# Side-chain replacements in a minibinder for UPF0231 protein VSAL_I2591

The target is UPF0231 protein VSAL_I2591 from *Aliivibrio salmonicida*.

Target sequence: MDYEFKKNTLDGTYHANFSMGHEAMGRWLVEDVAKDTELLAELYKQIAAVKNTQDEWKLSGKVMTLVLTDQEVIVQENALFENSEEEFEEDIHIYDDECISVCGLEDFETMLQSWEAFIRRF

Starting binder sequence: PFKVEKFRKGDEEYILILTDDGRFIEIYQLVDGKPKLLGIRYYPNEQKAINAFDEILEELKNQ

This is the structural model for those sequences.
Amino acid sequence: MDYEFKKNTLDGTYHANFSMGHEAMGRWLVEDVAKDTELLAELYKQIAAVKNTQDEWKLSGKVMTLVLTDQEVIVQENALFENSEEEFEEDIHIYDDECISVCGLEDFETMLQSWEAFIRRF
Amino acid sequence: PFKVEKFRKGDEEYILILTDDGRFIEIYQLVDGKPKLLGIRYYPNEQKAINAFDEILEELKNQ
């Protein structure tokens, strides 16, 4: 999982560009985490809580749902569950690749630390 | 690795800075002799930041 973060200082907008297969992680980071430092603190707490356990922690955001486990982290679009079932035709599975991102717990924690370093420059 | 390049694009002058921590690129435009920050970019390691710095600089010089 690879990424870069960009801020336009004229309008205050910011973006996260992720490698292929991880675009959903970038959308989650910008839309659901944003500059919410309280959420970042909770995320670090829950990352520590699931390490070396069989526990699962889930966070349903406005756009995405996050699932943390010791083995992997999953980010998935909320809208996929509500509408995709009725329109599940032959060409729809392309959306699944852009609507879900999976990474390791360590890579996820490192990415959050990078995002925190980035938003601290604001 | 700290890097600074000043360059001209048409009638406009720009400054590109790679910060000492090797993670950030800052992009400035000189407006009436004053630097105006246009943007900030973050990279997860030094090599990516250095490569991006060189790419941005080359793109701007070739316009």

All structures and effects on binding described here come from computation rather than experiment.

## p.Arg41Trp/p.Tyr42Phe

Both replacements fall in binder strand 4. Arg41 lies against the like-charged target Lys6, while Tyr42 pairs its backbone with target Phe5, touches Phe118 and hydrogen-bonds to Ser114. One would expect this mutant to bind far more weakly than the parent sequence, the best design so far. It has no reliable bound model, so the added bulk at 41 and the missing hydroxyl at 42 remain only possible causes.

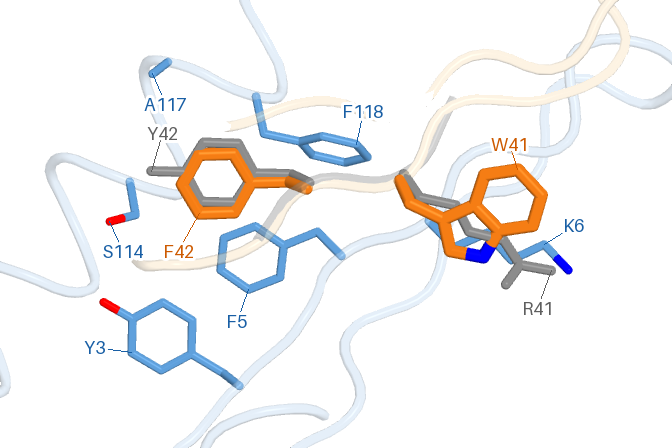
Binder p.Arg41Trp/p.Tyr42Phe, with old side chains gray and new ones orange, near target Phe5, Lys6 and Phe118 in blue. Here and below, any dashes link polar atoms that lie close in one sampled model; only those that persist from model to model count as bonds in the text.

## p.Leu38Asp/p.Lys48Asn

Binder Leu38, in strand 4, pairs with the target backbone at Thr9 and rests on Leu10; Lys48, in helix 1, forms a salt bridge with target Asp2. The mutant behaves as a compromised binder in the prediction. Asp38 keeps a hydrogen bond to Thr9 but loses the pairing and the Leu10 contact, and Asn48 offers Asp2 only a hydrogen bond. These losses probably outweigh a new salt bridge from binder Arg41 to target Glu4.

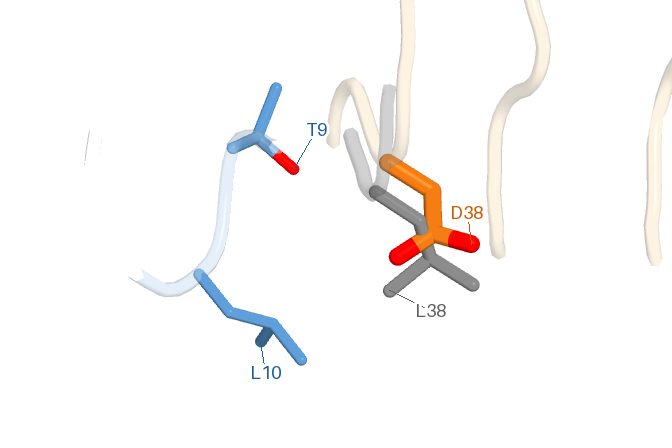
Binder p.Leu38Asp beside target Thr9 and Leu10.

## p.Leu37Tyr/p.Tyr42Ser/p.Lys48Arg

Binder Leu37, in strand 4, touches target Thr9, Tyr42 meets target Phe5, Ser114 and Phe118, and Lys48 engages target Asp2. When these replacements are applied, predicted contact with the target weakens sharply. The binder cannot be placed with confidence. Serine may be too small to cover the two phenylalanines, although its effect is not isolated.

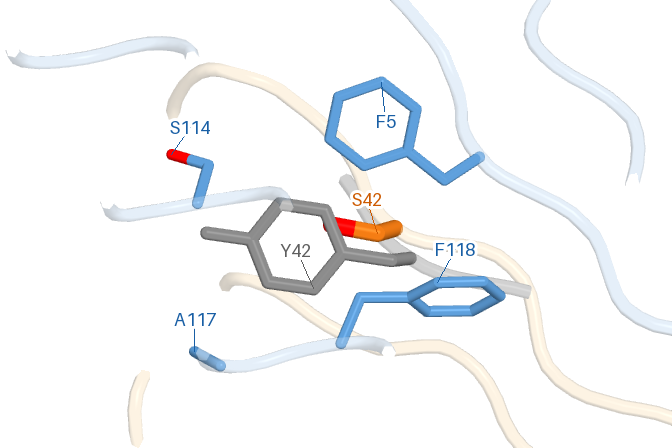
Binder p.Tyr42Ser with target Phe5, Ser114 and Phe118.

## p.Asp32Asn/p.Glu46Met

Binder Asp32, in a loop, and Glu46, in helix 1, make no lasting contact with the target. The predicted effect on binding, judged against the parent sequence, is an improvement, and both replacements are carried forward. Neither new residue engages the target, so direct contacts do not explain the gain. Removing two negative charges might ease the approach to an acidic protein.

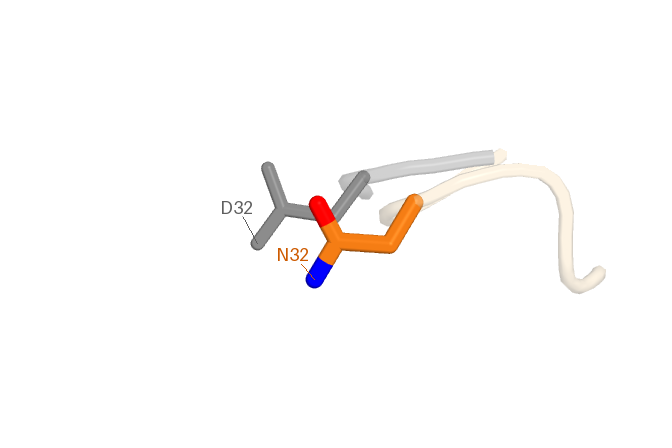
Binder p.Asp32Asn, with no target residue close enough to be drawn.

## p.Phe24Gln/p.Lys36Ala/p.Leu37Ser

Binder Phe24, in strand 3, lies against target Phe118 and Arg121, while Lys36 and Leu37, in strand 4, touch target Leu10 and Thr9 respectively. As a result of the replacements, computed affinity decreases greatly. No dependable complex emerges. Each change removes nonpolar surface, which may deprive the binder of support in two parts of the site.

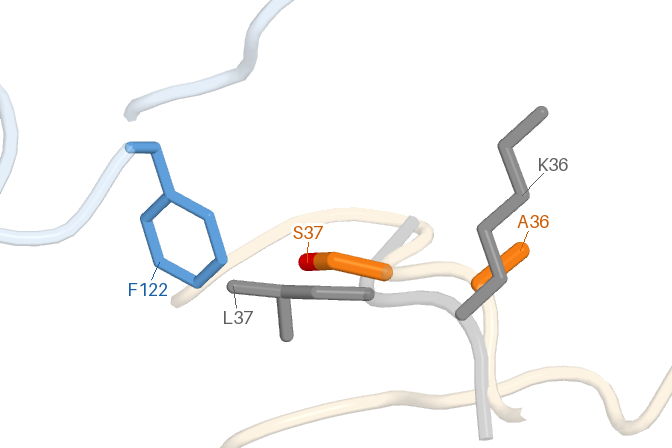
Binder p.Lys36Ala/p.Leu37Ser near target Phe122, with the old binder superimposed on the new pose.

## p.Gly39Asp/p.Ile40Leu/p.Arg41Trp

In binder strand 4, Gly39 makes a backbone hydrogen bond to target Thr9, Ile40 pairs with target Lys7 and touches Thr9, and Arg41 bridges to target Glu4 beside Lys6. One would expect this mutant to bind more weakly than the parent sequence. Asp39 and Trp41 rest on Lys6, and Leu40 turns to target Phe118 and Arg121. The cost may lie in lost bonds to Thr9 and Glu4 and lost packing against target Leu10.

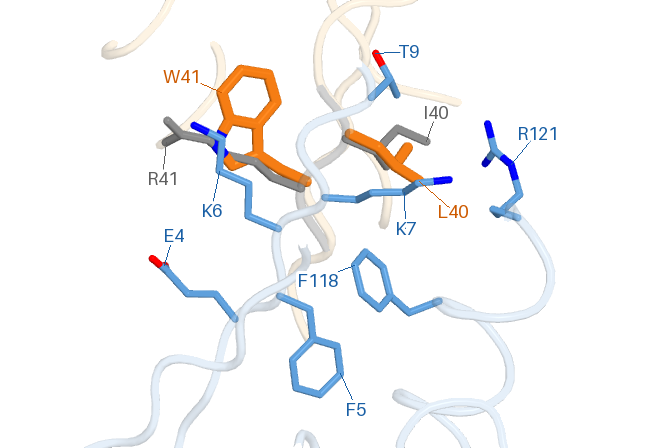
Binder p.Ile40Leu/p.Arg41Trp among target Glu4, Lys6, Thr9, Phe118 and Arg121.

## p.Ile40Leu/p.Tyr42Leu

Binder Ile40 touches target Thr9, and Tyr42 covers target Phe5 and Phe118 while bonding to Ser114. In the model, the mutant probably behaves as a compromised binder. Both leucines retain backbone pairing, but Leu40 trades Thr9 for target Phe118 and Arg121, and Leu42 leaves Ser114, which now bonds to binder Arg23. Binder Gly39 also loses its bond to Thr9, so a looser hold there could be responsible.

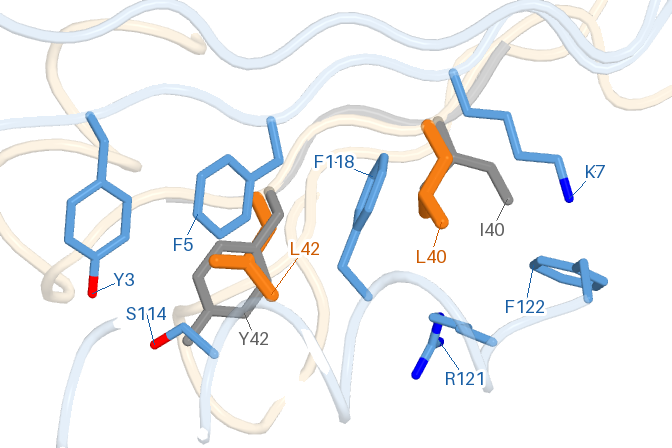
Binder p.Ile40Leu/p.Tyr42Leu with target Phe5, Lys7, Ser114, Phe118 and Arg121.

## p.Tyr42Leu/p.Glu55Arg/p.Glu58Asp

Binder Tyr42 contacts target Phe5, Ser114 and Phe118, whereas Glu55 and Glu58, in helix 1, have no stable target partner. When these replacements are applied, contact with the target is predicted to strengthen, and the mutant becomes the parent sequence.

Arg55 forms a salt bridge with target Glu4, while Asp58 stays unengaged. Leu42 preserves the tyrosine's packing, and binder Arg23 takes over the hydrogen bond to Ser114. Binder Phe24 and Ile40 also reach target Ala117 and Arg121 respectively. Reversing a charge near an acidic residue plausibly helps, but the credit cannot be divided.

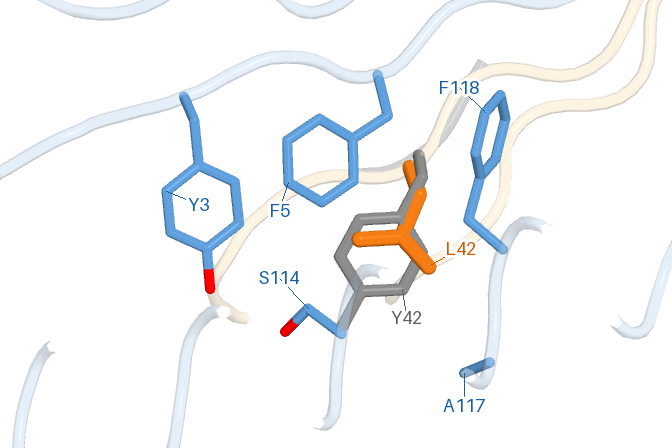
Binder p.Tyr42Leu against target Phe5, Ser114, Ala117 and Phe118.

## p.Ile40Leu/p.Arg41Trp/p.Leu42Tyr

Binder Ile40 now touches target Thr9 and Arg121, Arg41 bridges to target Glu4, and Leu42 covers target Phe5, Ser114 and Phe118. The computed effect on binding is a reduction. Leu40 leaves Thr9, Trp41 touches only target Lys6, and Tyr42 bonds to Ser114 in place of binder Arg23. Surrendering the salt bridge and some of the Thr9 contacts is a likely cause.

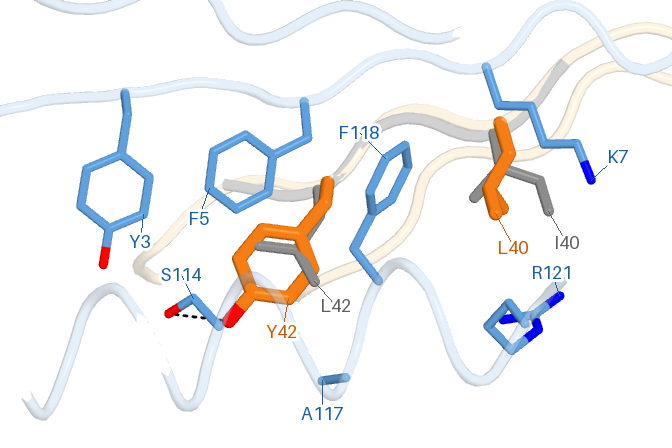
Binder p.Ile40Leu/p.Leu42Tyr near target Phe5, Lys7, Ser114 and Arg121.

## p.Gly39Glu/p.Leu42Met

Binder Gly39 bonds through its backbone to target Thr9, and Leu42 sits on target Phe5, Ser114 and Phe118. As a result of the replacements, predicted affinity decreases. Glu39 only grazes the target from Lys6 to Thr9. Met42 keeps the leucine's partners, but binder Arg23 loses Ser114 and Phe24 loses target Ala117, suggesting that the longer side chain may unsettle its neighbours.

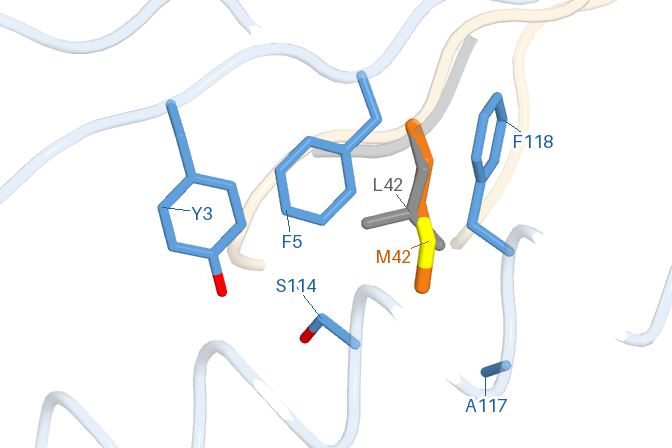
Binder p.Leu42Met with target Phe5, Ser114, Ala117 and Phe118.

## p.Leu37Pro/p.Asn45Thr/p.Gln47Arg

Binder Leu37 touches target Thr9 and makes a backbone hydrogen bond to it; loop residue Asn45 and helix residue Gln47 make no regular contact. One would expect weaker binding than with the parent sequence. Pro37 keeps the packing without the bond, binder Leu38 also loses a bond to Thr9, and Thr45 and Arg47 stay free. Proline's constrained backbone probably distorts this end of the strand.

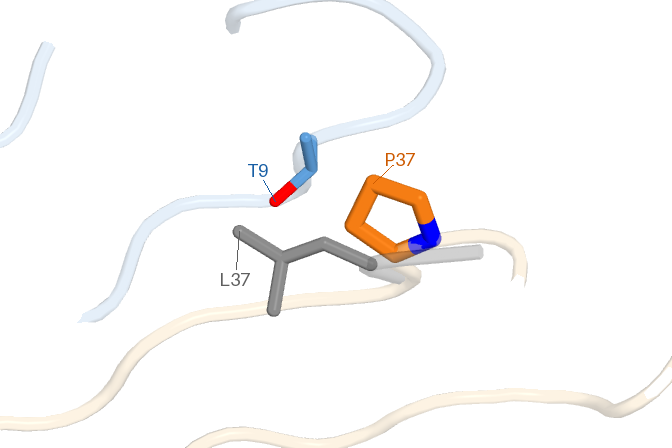
Binder p.Leu37Pro beside target Thr9.

## p.Gly39Glu/p.Arg41Tyr/p.Leu57His

Binder Gly39 bonds to target Thr9, Arg41 bridges to target Glu4 but lies close to the positive Lys6, and Leu57, in helix 1, has no steady partner. The mutant behaves as a slightly improved binder in the prediction and becomes the parent sequence.

Glu39 forms a salt bridge with Lys6, Tyr41 lies across Glu4 and Lys6, and His57 remains unengaged. Lys6 thus appears to exchange a repulsive neighbour for an attractive one, while binder Arg55 still balances Glu4. Glu39 makes no such bridge in the earlier mutant retaining Arg41, so its value may depend on its surroundings.

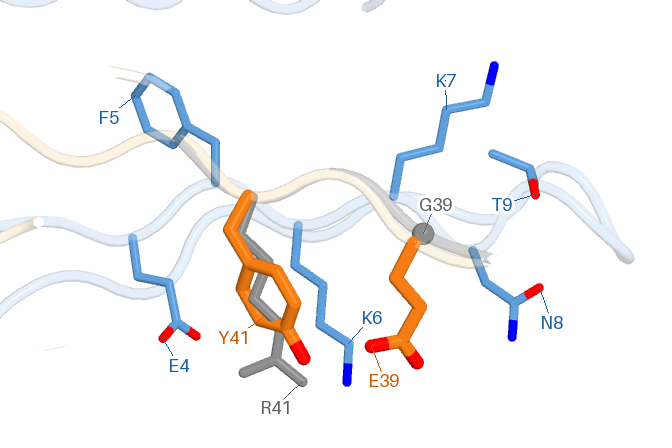
Binder p.Gly39Glu/p.Arg41Tyr along target Glu4 to Thr9.

## p.Val31Ile/p.Ile40Leu/p.Tyr43Lys

Binder Val31, in strand 3, has no consistent contact, Ile40 touches target Thr9, and loop residue Tyr43 hydrogen-bonds to target Glu4. When these replacements are applied, modelled binding persists essentially unchanged, and the parent sequence is retained. Ile31 stays free, Leu40 shifts to target Phe118 and Arg121, and Lys43 forms a salt bridge with Glu4. These may be even trades, or small effects that cancel.

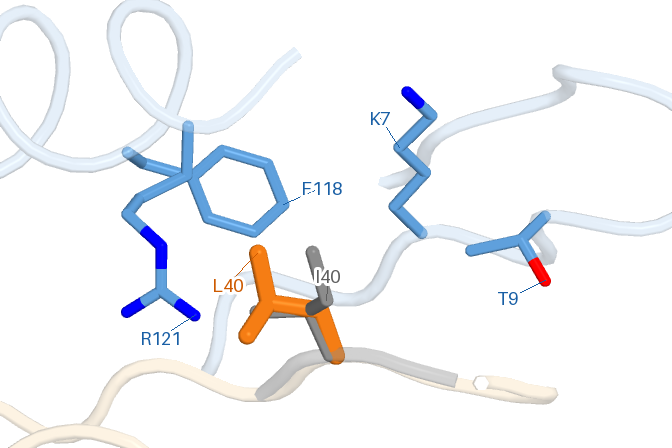
Binder p.Ile40Leu among target Lys7, Thr9, Phe118 and Arg121.

## p.Tyr43Lys/p.Pro44Leu/p.Lys48Tyr

Binder Tyr43 bonds to target Glu4, Pro44 in the same loop rests on target Tyr3, and Lys48 bridges to target Asp2. The predicted effect on binding is a large reduction. Lys43 bridges to Glu4, but binder Arg55 and Tyr41 lose that residue. Leu44 touches Asp2 and Tyr3, and Tyr48 hydrogen-bonds to Asp2 without complementing its charge. Lost salt bridges and a less rigid loop could both contribute.

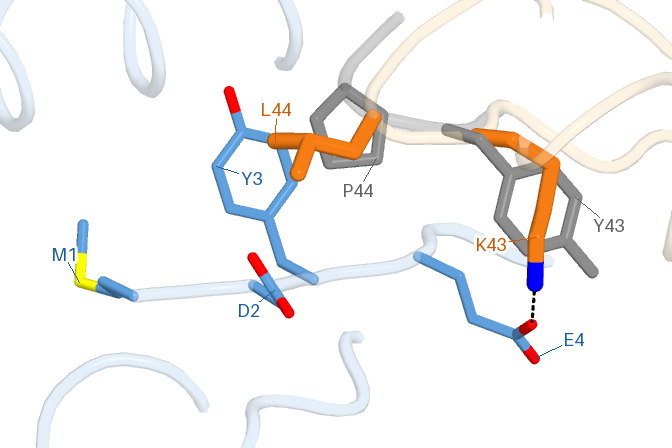
Binder p.Tyr43Lys/p.Pro44Leu beside target Met1 to Glu4.

## p.Arg23Lys/p.Leu42Tyr/p.Gln47Arg

Binder loop residue Arg23 bonds to target Ser114, Leu42 covers target Phe5, Ser114 and Phe118, and Gln47 is unengaged. As a result of the replacements, computed affinity decreases steeply. Tyr42 takes the Ser114 bond, while Lys23 and Arg47 find no lasting partner. Packing is lost at target Asp2, Glu4 and Ala117 but gained at Lys6 and Phe122. This suggests a shifted fit, though the contacts hardly explain so large a drop.

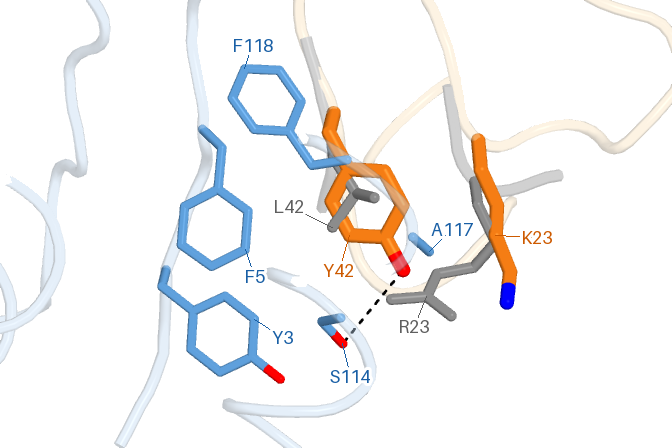
Binder p.Arg23Lys/p.Leu42Tyr near target Phe5, Ser114, Ala117 and Phe118.

## p.Thr19Gln/p.Ile40Gln/p.Tyr41Gln

Binder Thr19, in a loop, has no stable contact, Ile40 pairs with target Lys7 and touches Thr9, and Tyr41 spans target Glu4 and Lys6. One would expect this mutant to bind much more weakly than the parent sequence. Its position on the target is uncertain. Isoleucine and tyrosine both suit β-strands, so two flexible, polar glutamines may weaken the strand as well as its packing.

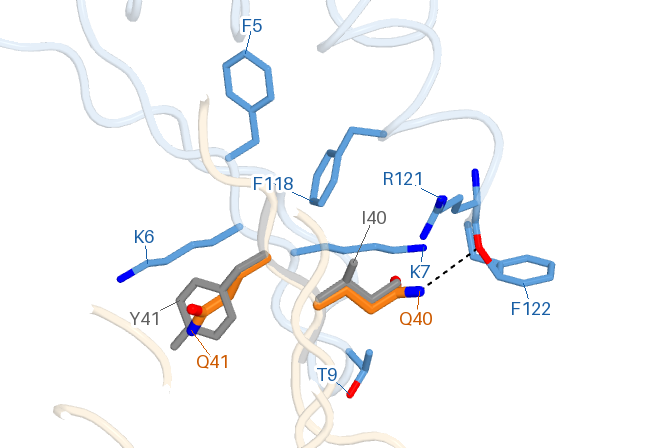
Binder p.Ile40Gln/p.Tyr41Gln with target Lys6, Lys7, Thr9 and Phe118.

## p.Arg23His/p.Tyr41Trp/p.Leu42Tyr

Binder Arg23 bonds to target Ser114, Tyr41 lies on target Glu4 and Lys6, and Leu42 covers target Phe5, Ser114 and Phe118. The mutant is predicted to behave as a compromised binder. His23 disengages, Trp41 keeps the same partners, and Tyr42 reaches target Ala117 without bonding to Ser114. That missing bond and the broken salt bridge between binder Glu39 and target Lys6 may account for the decline.

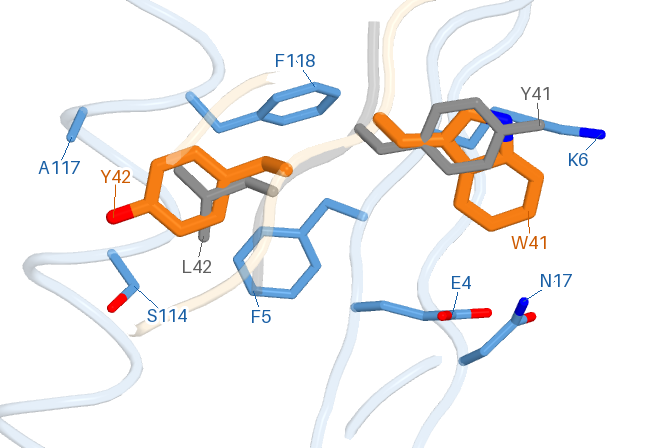
Binder p.Tyr41Trp/p.Leu42Tyr among target Glu4, Phe5, Lys6, Ser114 and Phe118.

## The accumulated replacements

The best design carries p.Asp32Asn/p.Gly39Glu/p.Arg41Tyr/p.Tyr42Leu/p.Glu46Met/p.Glu55Arg/p.Leu57His/p.Glu58Asp. It is predicted to bind far better than the starting sequence, with a confidently modelled interface.

Final binder sequence: PFKVEKFRKGDEEYILILTDDGRFIEIYQLVNGKPKLLEIYLYPNMQKAINAFDRIHDELKNQ

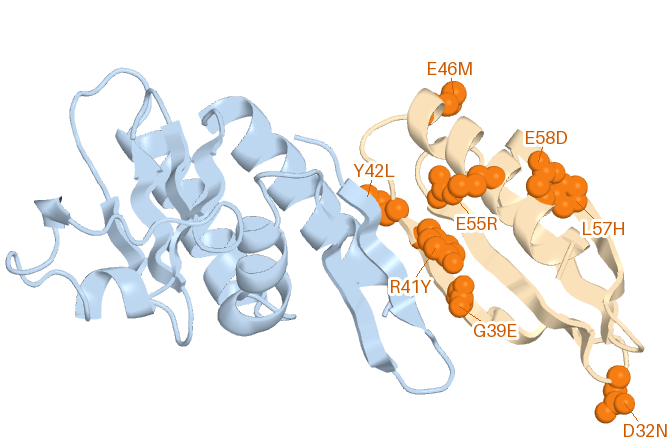
The final complex, with the target pale blue, the binder pale orange and side chains that differ from the start as orange spheres.

The predictions favour a binder whose strand 4 pairs with the target backbone, joining binder positions 38, 40 and 42 to target Thr9, Lys7 and Phe5. Nonpolar side chains suit this strand: leucine at 37, 38 and 42, and isoleucine at 40, where leucine appears only in mutants that are at best neutral. On the target helix, the preferred arrangement has binder Phe24 covering Ala117, Phe118 and Arg121, binder Glu26 bridging to Arg121, and binder Arg23 bonding to Ser114.

They also favour complementary charges, with binder Lys48 facing target Asp2, Arg55 facing Glu4, and Glu39 facing Lys6. Binder Tyr41, Tyr43 and Pro44 add packing along the same stretch.

The predictions disfavour mutants with proline at binder position 37, aspartate at 38, tryptophan at 41, a replaced Lys48, or serine or glutamine in place of nonpolar interface residues. Tyrosine at 42 likewise fares poorly whenever it is restored. Because every mutant combines several replacements, these preferences are inferences from combinations, firmest where a pattern recurs.